Q: What chemical problem does this site pose?

A: On this bacterial DUF1642 domain-containing protein, aromatic and aliphatic side chains lie among charged ones on helices. A binder must cover the greasy surface while accommodating those charges. All structures and binding effects here are computed, not measured.

Q: The target sequence is: MKVSEAIDRLEVGETVWVKGKVMDKNDTEFPIQIGGKGYALNTRANRDVEISLTEPQAEKVEVPDFVAEWLKTNKYSTDIYDLFQAVEYATDSDGFIPENWKWCGEFYDWVSQESDTLYILSDAIRYGYTVKSKRWVVKAGDYHSTYVDSLTITSEKSRHTISGKEKAHYFTDRSKAEAVATLVDGSVEEV

The starting 65-residue minibinder is: RLRFRRLSERRRRELEEAARKLDEARRRRPDAEDVIVDVTVGGRRYLLARKDFFYFLRQFRFPRR

Predicted complex (target, then binder):
């Protein structure tokens, strides 16, 4: 986007990227050219300036699969406006959406429970998104299983269970997690 | 903690009209990567891209950080 196109779309405090050309370098400075004007970055004074050697791509927000589905089915700007209107009308005197919120379903529950969901949605629409993969762990008492599948449990090497969610095996297939849970007398928990 | 700002009836109509303009522009150019419309909200003029609309709404619903 060129500057002449951007002036009415930007607000004070927004972060922007500009394309520059490195004209020279040494241990202290490297002069860059932006739009035909030269600037010098000093390696000490400007050490916190962000530089990309490749064209930056906005890091895409990761959204749950039900959010991705909502975004696919609610593509119109009037759909977005209607969501904001619904949230405004539902917001109570404390600024939170109450439990009796009438928009039902997993997406609307997510909107009502999290304070950052509208920021996440705006980033997803502007920059795109990726879909978060669901994962499961097996819990047995206060401990999480490290077994990778039910076949592993029958192996001498894999009979042990280990405490600590950090060391738990994370399943991408719920059926495999259920099989392990059955054998260790545990339960499946979504992460 | 993020709270929604309640909007005046006039501001709501202006924002809803912006949404309608964006949808109409998209219908006329369904193959375009994005569409841009000229809107006036709160006495100020904007060139509003469809993909920026959610950000645009946030500014009027959460005016400062």
């Amino acid at each position: 986007m060129k500057v002449s196109e951007a002036i009415d779309r930007l607000e004070v405090g927004e972060t922007v990227w500009v394309k520059g050309k490195v004209m020279d370098k040494n241990d202290t400075e490297f002069p860059i050219q932006i739009g035909g004007k030269g600037y010098a970055l000093n390696t000490r004074a400007n050490r916190d300036v962000e530089i990309s050697l490749t064209e930056p791509q906005a890091e895409k927000v990761e959204v749950p699969d039900f959010v991705a589905e909502w975004l696919k089915t609610n593509k119109y700007s009037t759909d977005i406006y209607d969501l904001f209107q619904a949230v405004e009308y539902a917001t109570d005197s404390d600024g939170f959406i109450p439990e009796n919120w009438k928009w039902c379903g997993e997406f609307y529950d997510w909107v009502s429970q999290e304070s950052d969901t509208l920021y996440i949605l705006s980033d997803a629409i502007r920059y795109g998104y990726t879909v978060k993969s669901k994962r499961w762990v097996v819990k047995a008492g206060d401990y999480h299983s490290t077994y990778v599948d039910s076949l592993t449990i029958t192996s001498e090497k894999s009979r042990h269970t280990i405490s600590g969610k950090e060391k738990a095996h994370y399943f991408t297939d719920r059926s495999k997690a259920e099989a392990v849970a059955t054998l260790v007398d545990g339960s499946v928990e979504e992460v | 903690r993020l709270r929604f700002r309640r909007l005046s009836e006039r501001r709501r109509r202006e924002l809803e009209e912006a949404a309608r303009k964006l949808d109409e522009a998209r219908r006329r150019r369904p193959d375009a990567e994005d569409v841009i419309v000229d809107v006036t909200v709160g006495g100020r003029r904007y060139l509003l891209a469809r993909k920026d609309f959610f950000y645009f709404l946030r500014q009027f619903r959460f005016p400062r950080r």

Changes will always be in the binder. The first mutant combines L47→H and F54→Q. L47 grazes target D8 and R9, while F54 sits against target I80, F84, L118, L121, S122 and I125. Should I expect a boost in binding?

A: No, a steep decline is predicted, with no reliable pose. Glutamine probably suits that hydrophobic patch poorly, though L47→H may contribute.

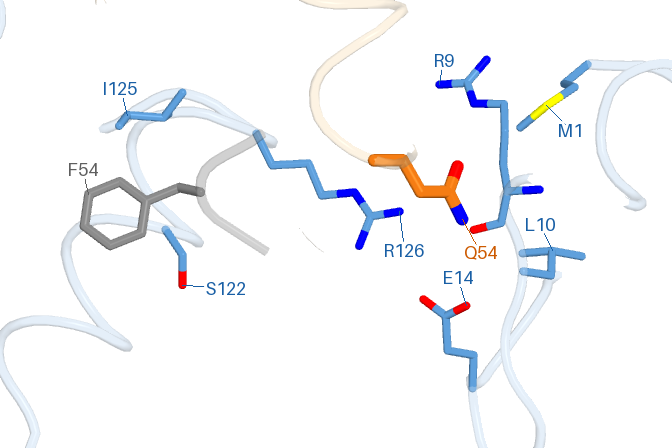
F54→Q overlaid on the earlier pose near target S122, I125 and R126, with the old side chain gray, the new orange and target residues blue. Each close-up shows one of several predicted models, with close polar atoms joined by dashes; the discussion ignores those that don't recur across predictions.

Q: Next come F4→M and L15→V. Loop residue F4 contacts target F84, V87, E88 and L118; L15, in the first helix, contacts target Y81. True or false: this mutant binds less tightly than the running best.

A: True, far less tightly in the prediction, and its placement is uncertain. Valine may fall short of Y81, but neither change is isolated.

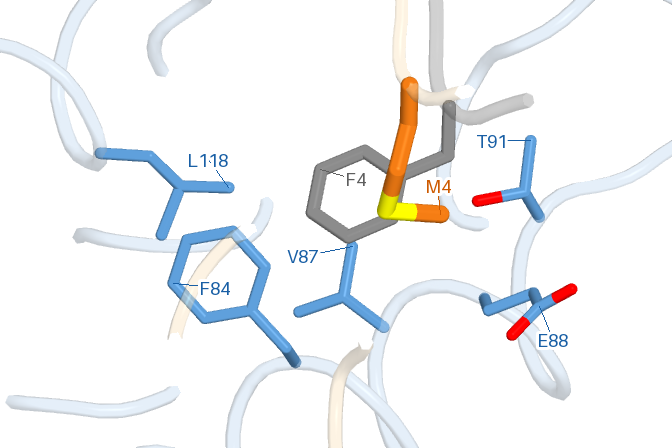
F4→M overlaid on the earlier pose near target F84, V87 and E88.

Q: Y55 lies against target S122, D123 and R126, hydrogen-bonding to D123. How does Y55→W with L15→F, beside target Y81, alter the interaction?

A: It is predicted to diminish, and no dependable pose emerges. Either larger ring could crowd the interface.

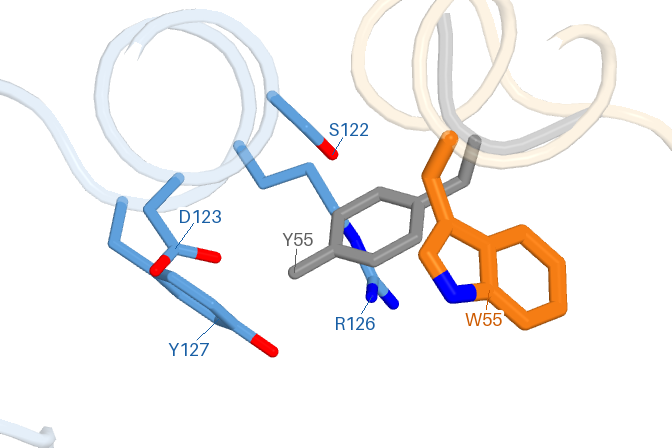
Y55→W near target S122, D123 and R126.

Q: R1 has no steady contact, and L22 touches target S77. Tell me plainly whether R1→Y with L22→H helps or harms.

A: It harms modelled binding badly, leaving the pose unresolved. The sparse original contacts don't explain so large a loss.

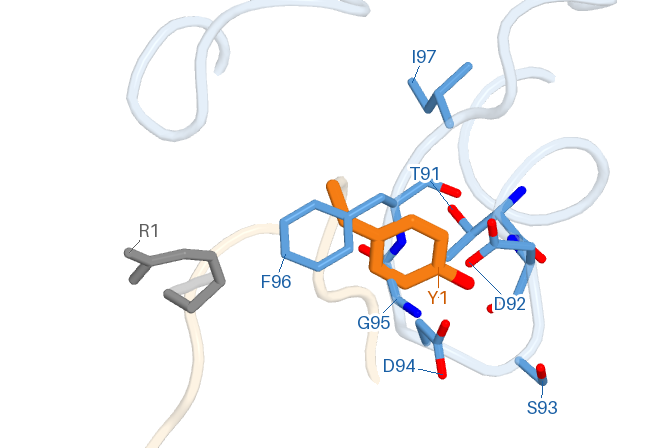
R1→Y overlaid on the earlier pose near target D92, D94 and F96.

Q: R58 contacts target Y119 and hydrogen-bonds to S122. Claim: R58→A with F54→R, at the hydrophobic patch, binds about as well as the running best.

A: False; predicted binding is much worse, without a trustworthy pose. Burying a charge is probably costly, and alanine offers little packing surface.

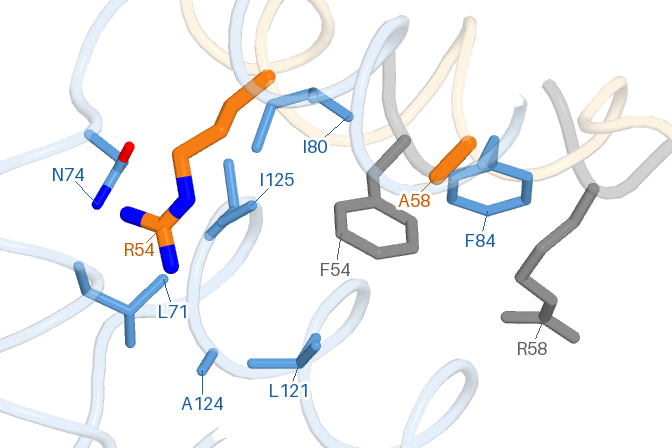
F54→R and R58→A overlaid on the earlier pose near target I80, F84 and L121.

Q: Does F4→Y, near target F84 and V87, with Y55→R, near target D123, outperform the running best?

A: No, they are expected to perform alike, so the starting design stays. Y4 hydrogen-bonds to target D92. R55 forms salt bridges with target E11 and E14 but approaches the positive R126. Gains and losses may cancel.

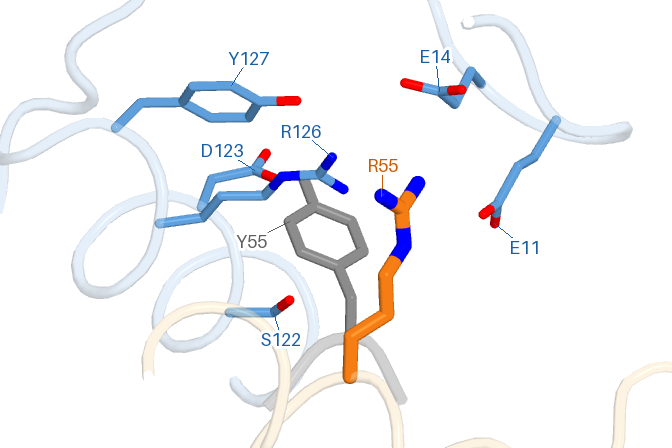
Y55→R near target E11, E14 and R126.

Q: Should I expect L15→K alone, against target Y81, to boost binding?

A: No, expect a large decline; the prediction finds no convincing pose. A charged side chain probably replaces leucine's nonpolar packing poorly.

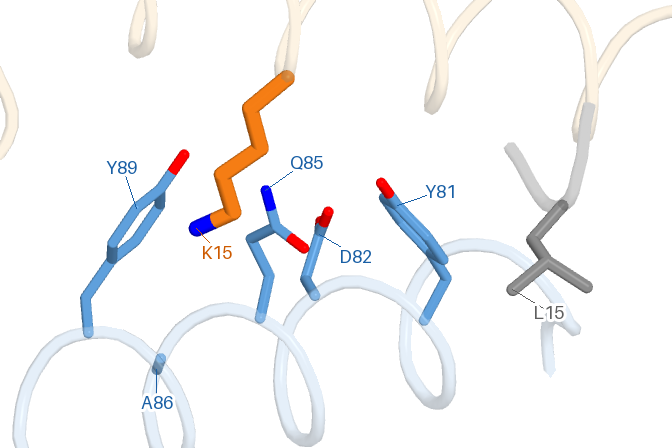
L15→K overlaid on the earlier pose near target Y81, D82 and Q85.

Q: L57, in the second helix, touches target I80, Y81 and F84. True or false: L57→M binds less tightly.

A: False; it is predicted to bind more tightly and becomes the running best. M57 keeps Y81 and F84 but leaves I80, while binder L2 and R58 gain target L118. A flexible, unbranched chain may settle better against the two rings.

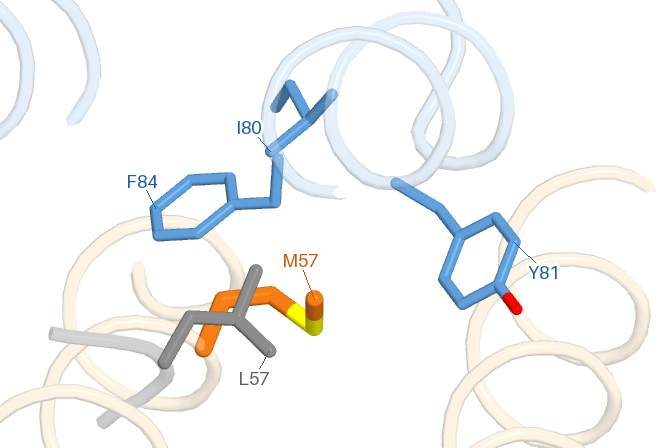
L57→M beside target I80, Y81 and F84.

Q: E16 contacts target Y81, and F54's patch now includes target L83. How does E16→I with F54→V alter the interaction?

A: It is greatly diminished in the model, with no credible pose. Valine is hydrophobic but perhaps too small for the patch; E16→I could also matter.

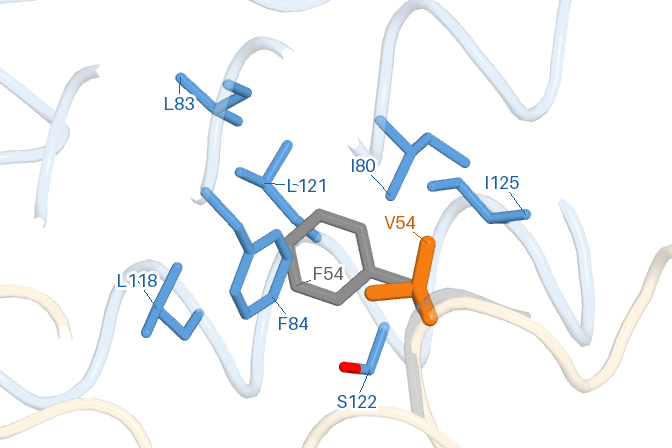
F54→V overlaid on the earlier pose near target I80, F84 and L121.

Q: R61 touches target F84, hydrogen-bonds to Q85 and forms a salt bridge with E88. F4 still contacts target F84, V87, E88 and L118. Does F4→P with R61→M help or harm?

A: It helps predicted binding, and both changes carry forward. P4 meets target E88 and T91. M61 retains F84 and E88 without the polar bonds, and binder F62 gains target F84. Nonpolar cover around that ring or a stiffer loop may be responsible.

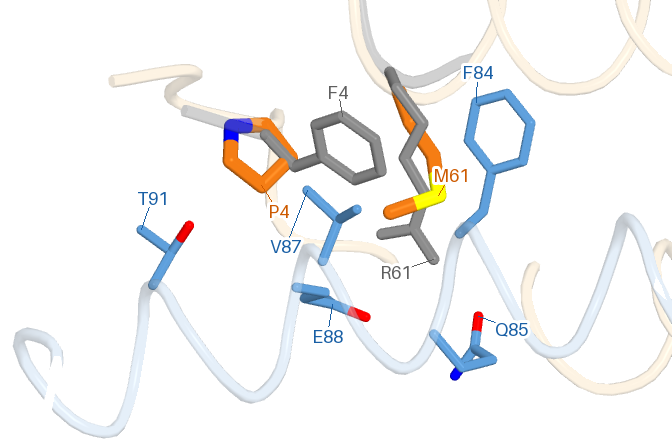
F4→P and R61→M near target F84, E88 and T91, with the old binder overlaid on the new pose.

Q: A19 touches target S77 and T78; M57 touches target Y81 and F84. Claim: A19→V with M57→L binds about as well as the running best.

A: False; it is expected to bind worse. V19 adds target Y81 and L57 adds I80, but binder R12 and R26 lose hydrogen bonds involving backbone atoms, to target Y81 and K75. The branched side chains may nudge the first helix.

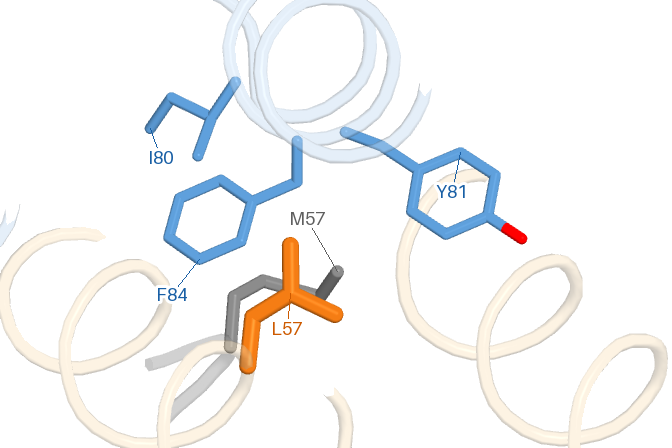
M57→L beside target I80, Y81 and F84.

Q: Does M57→F, against target Y81 and F84, outperform the running best?

A: No, it underperforms severely in the prediction. F57 touches both rings, but binder R12 loses its hydrogen bond to Y81, and L15 loses its contact there. The rigid ring probably crowds its neighbours.

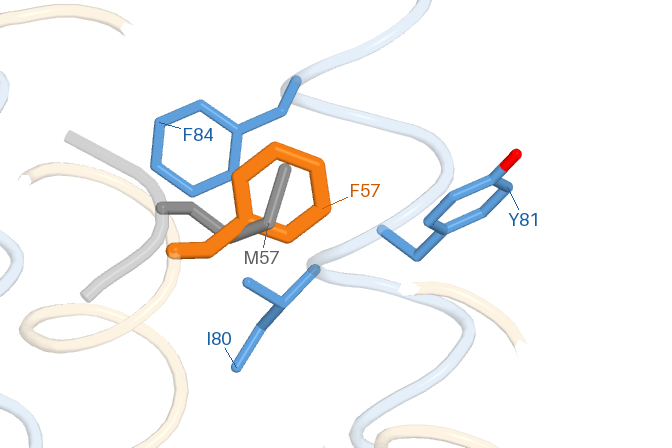
M57→F beside target I80, Y81 and F84.

Q: F53 contacts target S77, I80 and Y81. R58 contacts target F84, L118 and Y119 and hydrogen-bonds to S122. Should I expect F53→I with R58→L to boost binding?

A: Yes, a boost is predicted, and this becomes the running best. I53 touches only I80; L58 keeps the packing without the hydrogen bond. Binder L7 and L15 gain target F84. The pair may let the hydrophobic surfaces fit more closely.

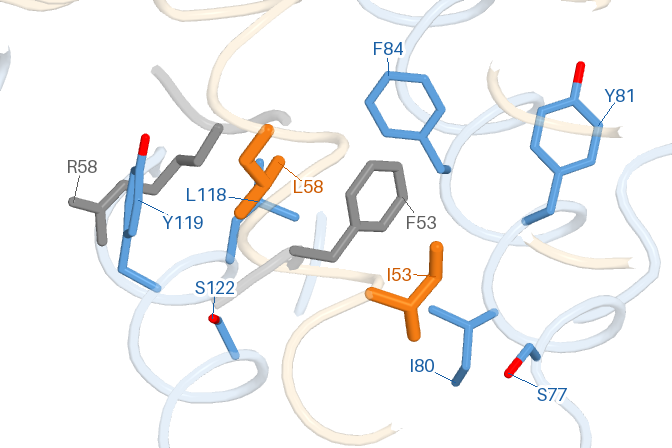
F53→I and R58→L near target I80, F84, L118 and Y119.

Q: K51 rests on target R126, and M57 on target Y81 and F84. True or false: K51→R with M57→L binds less tightly.

A: True, much less tightly by prediction. R51 only skims target I125 and R126. L57 adds I80, while binder L7 and L15 lose F84. Either change might disturb the fit.

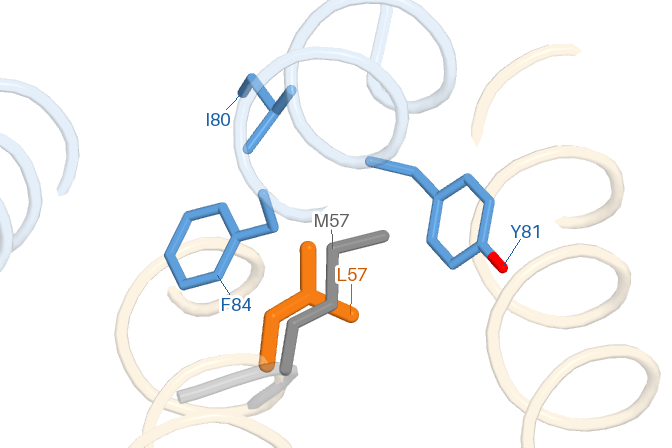
M57→L near target I80, Y81 and F84.

Q: How does M57→L alone, at target Y81 and F84, alter the interaction?

A: Modelled binding is sharply diminished. L57 again adds I80, but the pose shifts: binder L7 loses target F84 and E88, which binder F62 picks up. Leucine's branching seems to fit less well than methionine.

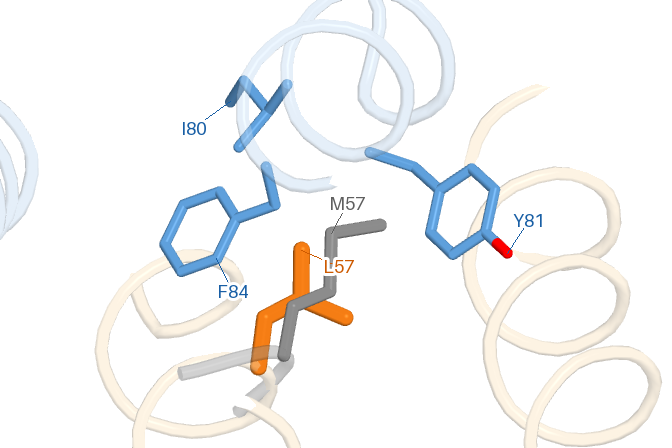
M57→L with target I80, Y81 and F84.

Q: Which design is best overall?

A: The one carrying F4→P, F53→I, L57→M, R58→L and R61→M. It is predicted to bind far better than the start, with a confidently modelled interface.

Its sequence is: RLRPRRLSERRRRELEEAARKLDEARRRRPDAEDVIVDVTVGGRRYLLARKDIFYFMLQFMFPRR

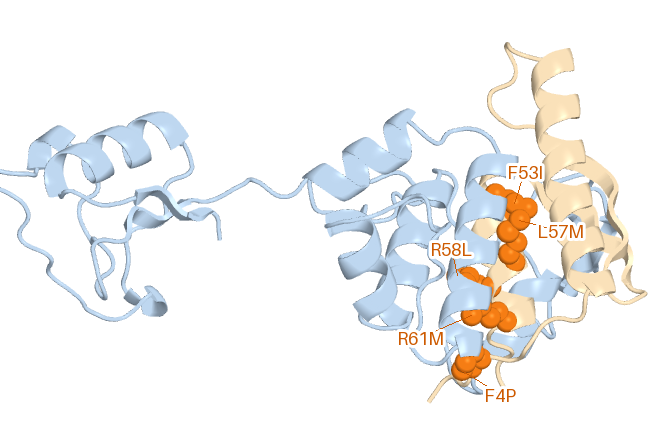
The final complex, with the target pale blue, the binder pale orange and changed side chains as orange spheres.

Q: What does this target want from a binder?

A: The predictions favor nonpolar cover around target Y81, F84 and L118. Binder F54 provides a large ring at the centre, L15 rests on Y81 and F84, and flexible M57 suits those same rings better than leucine or phenylalanine. I53, L58 and M61 extend the hydrophobic face, though they and P4 are supported only in pairs.

Polar contacts line the rim: binder R12 pairs with target E88, D23 with S77 and T78, and D52 with K2 and R126. The predictions argue against lysine at binder position 15, branching or a ring at 57 and, less certainly, small, polar or charged side chains at 54.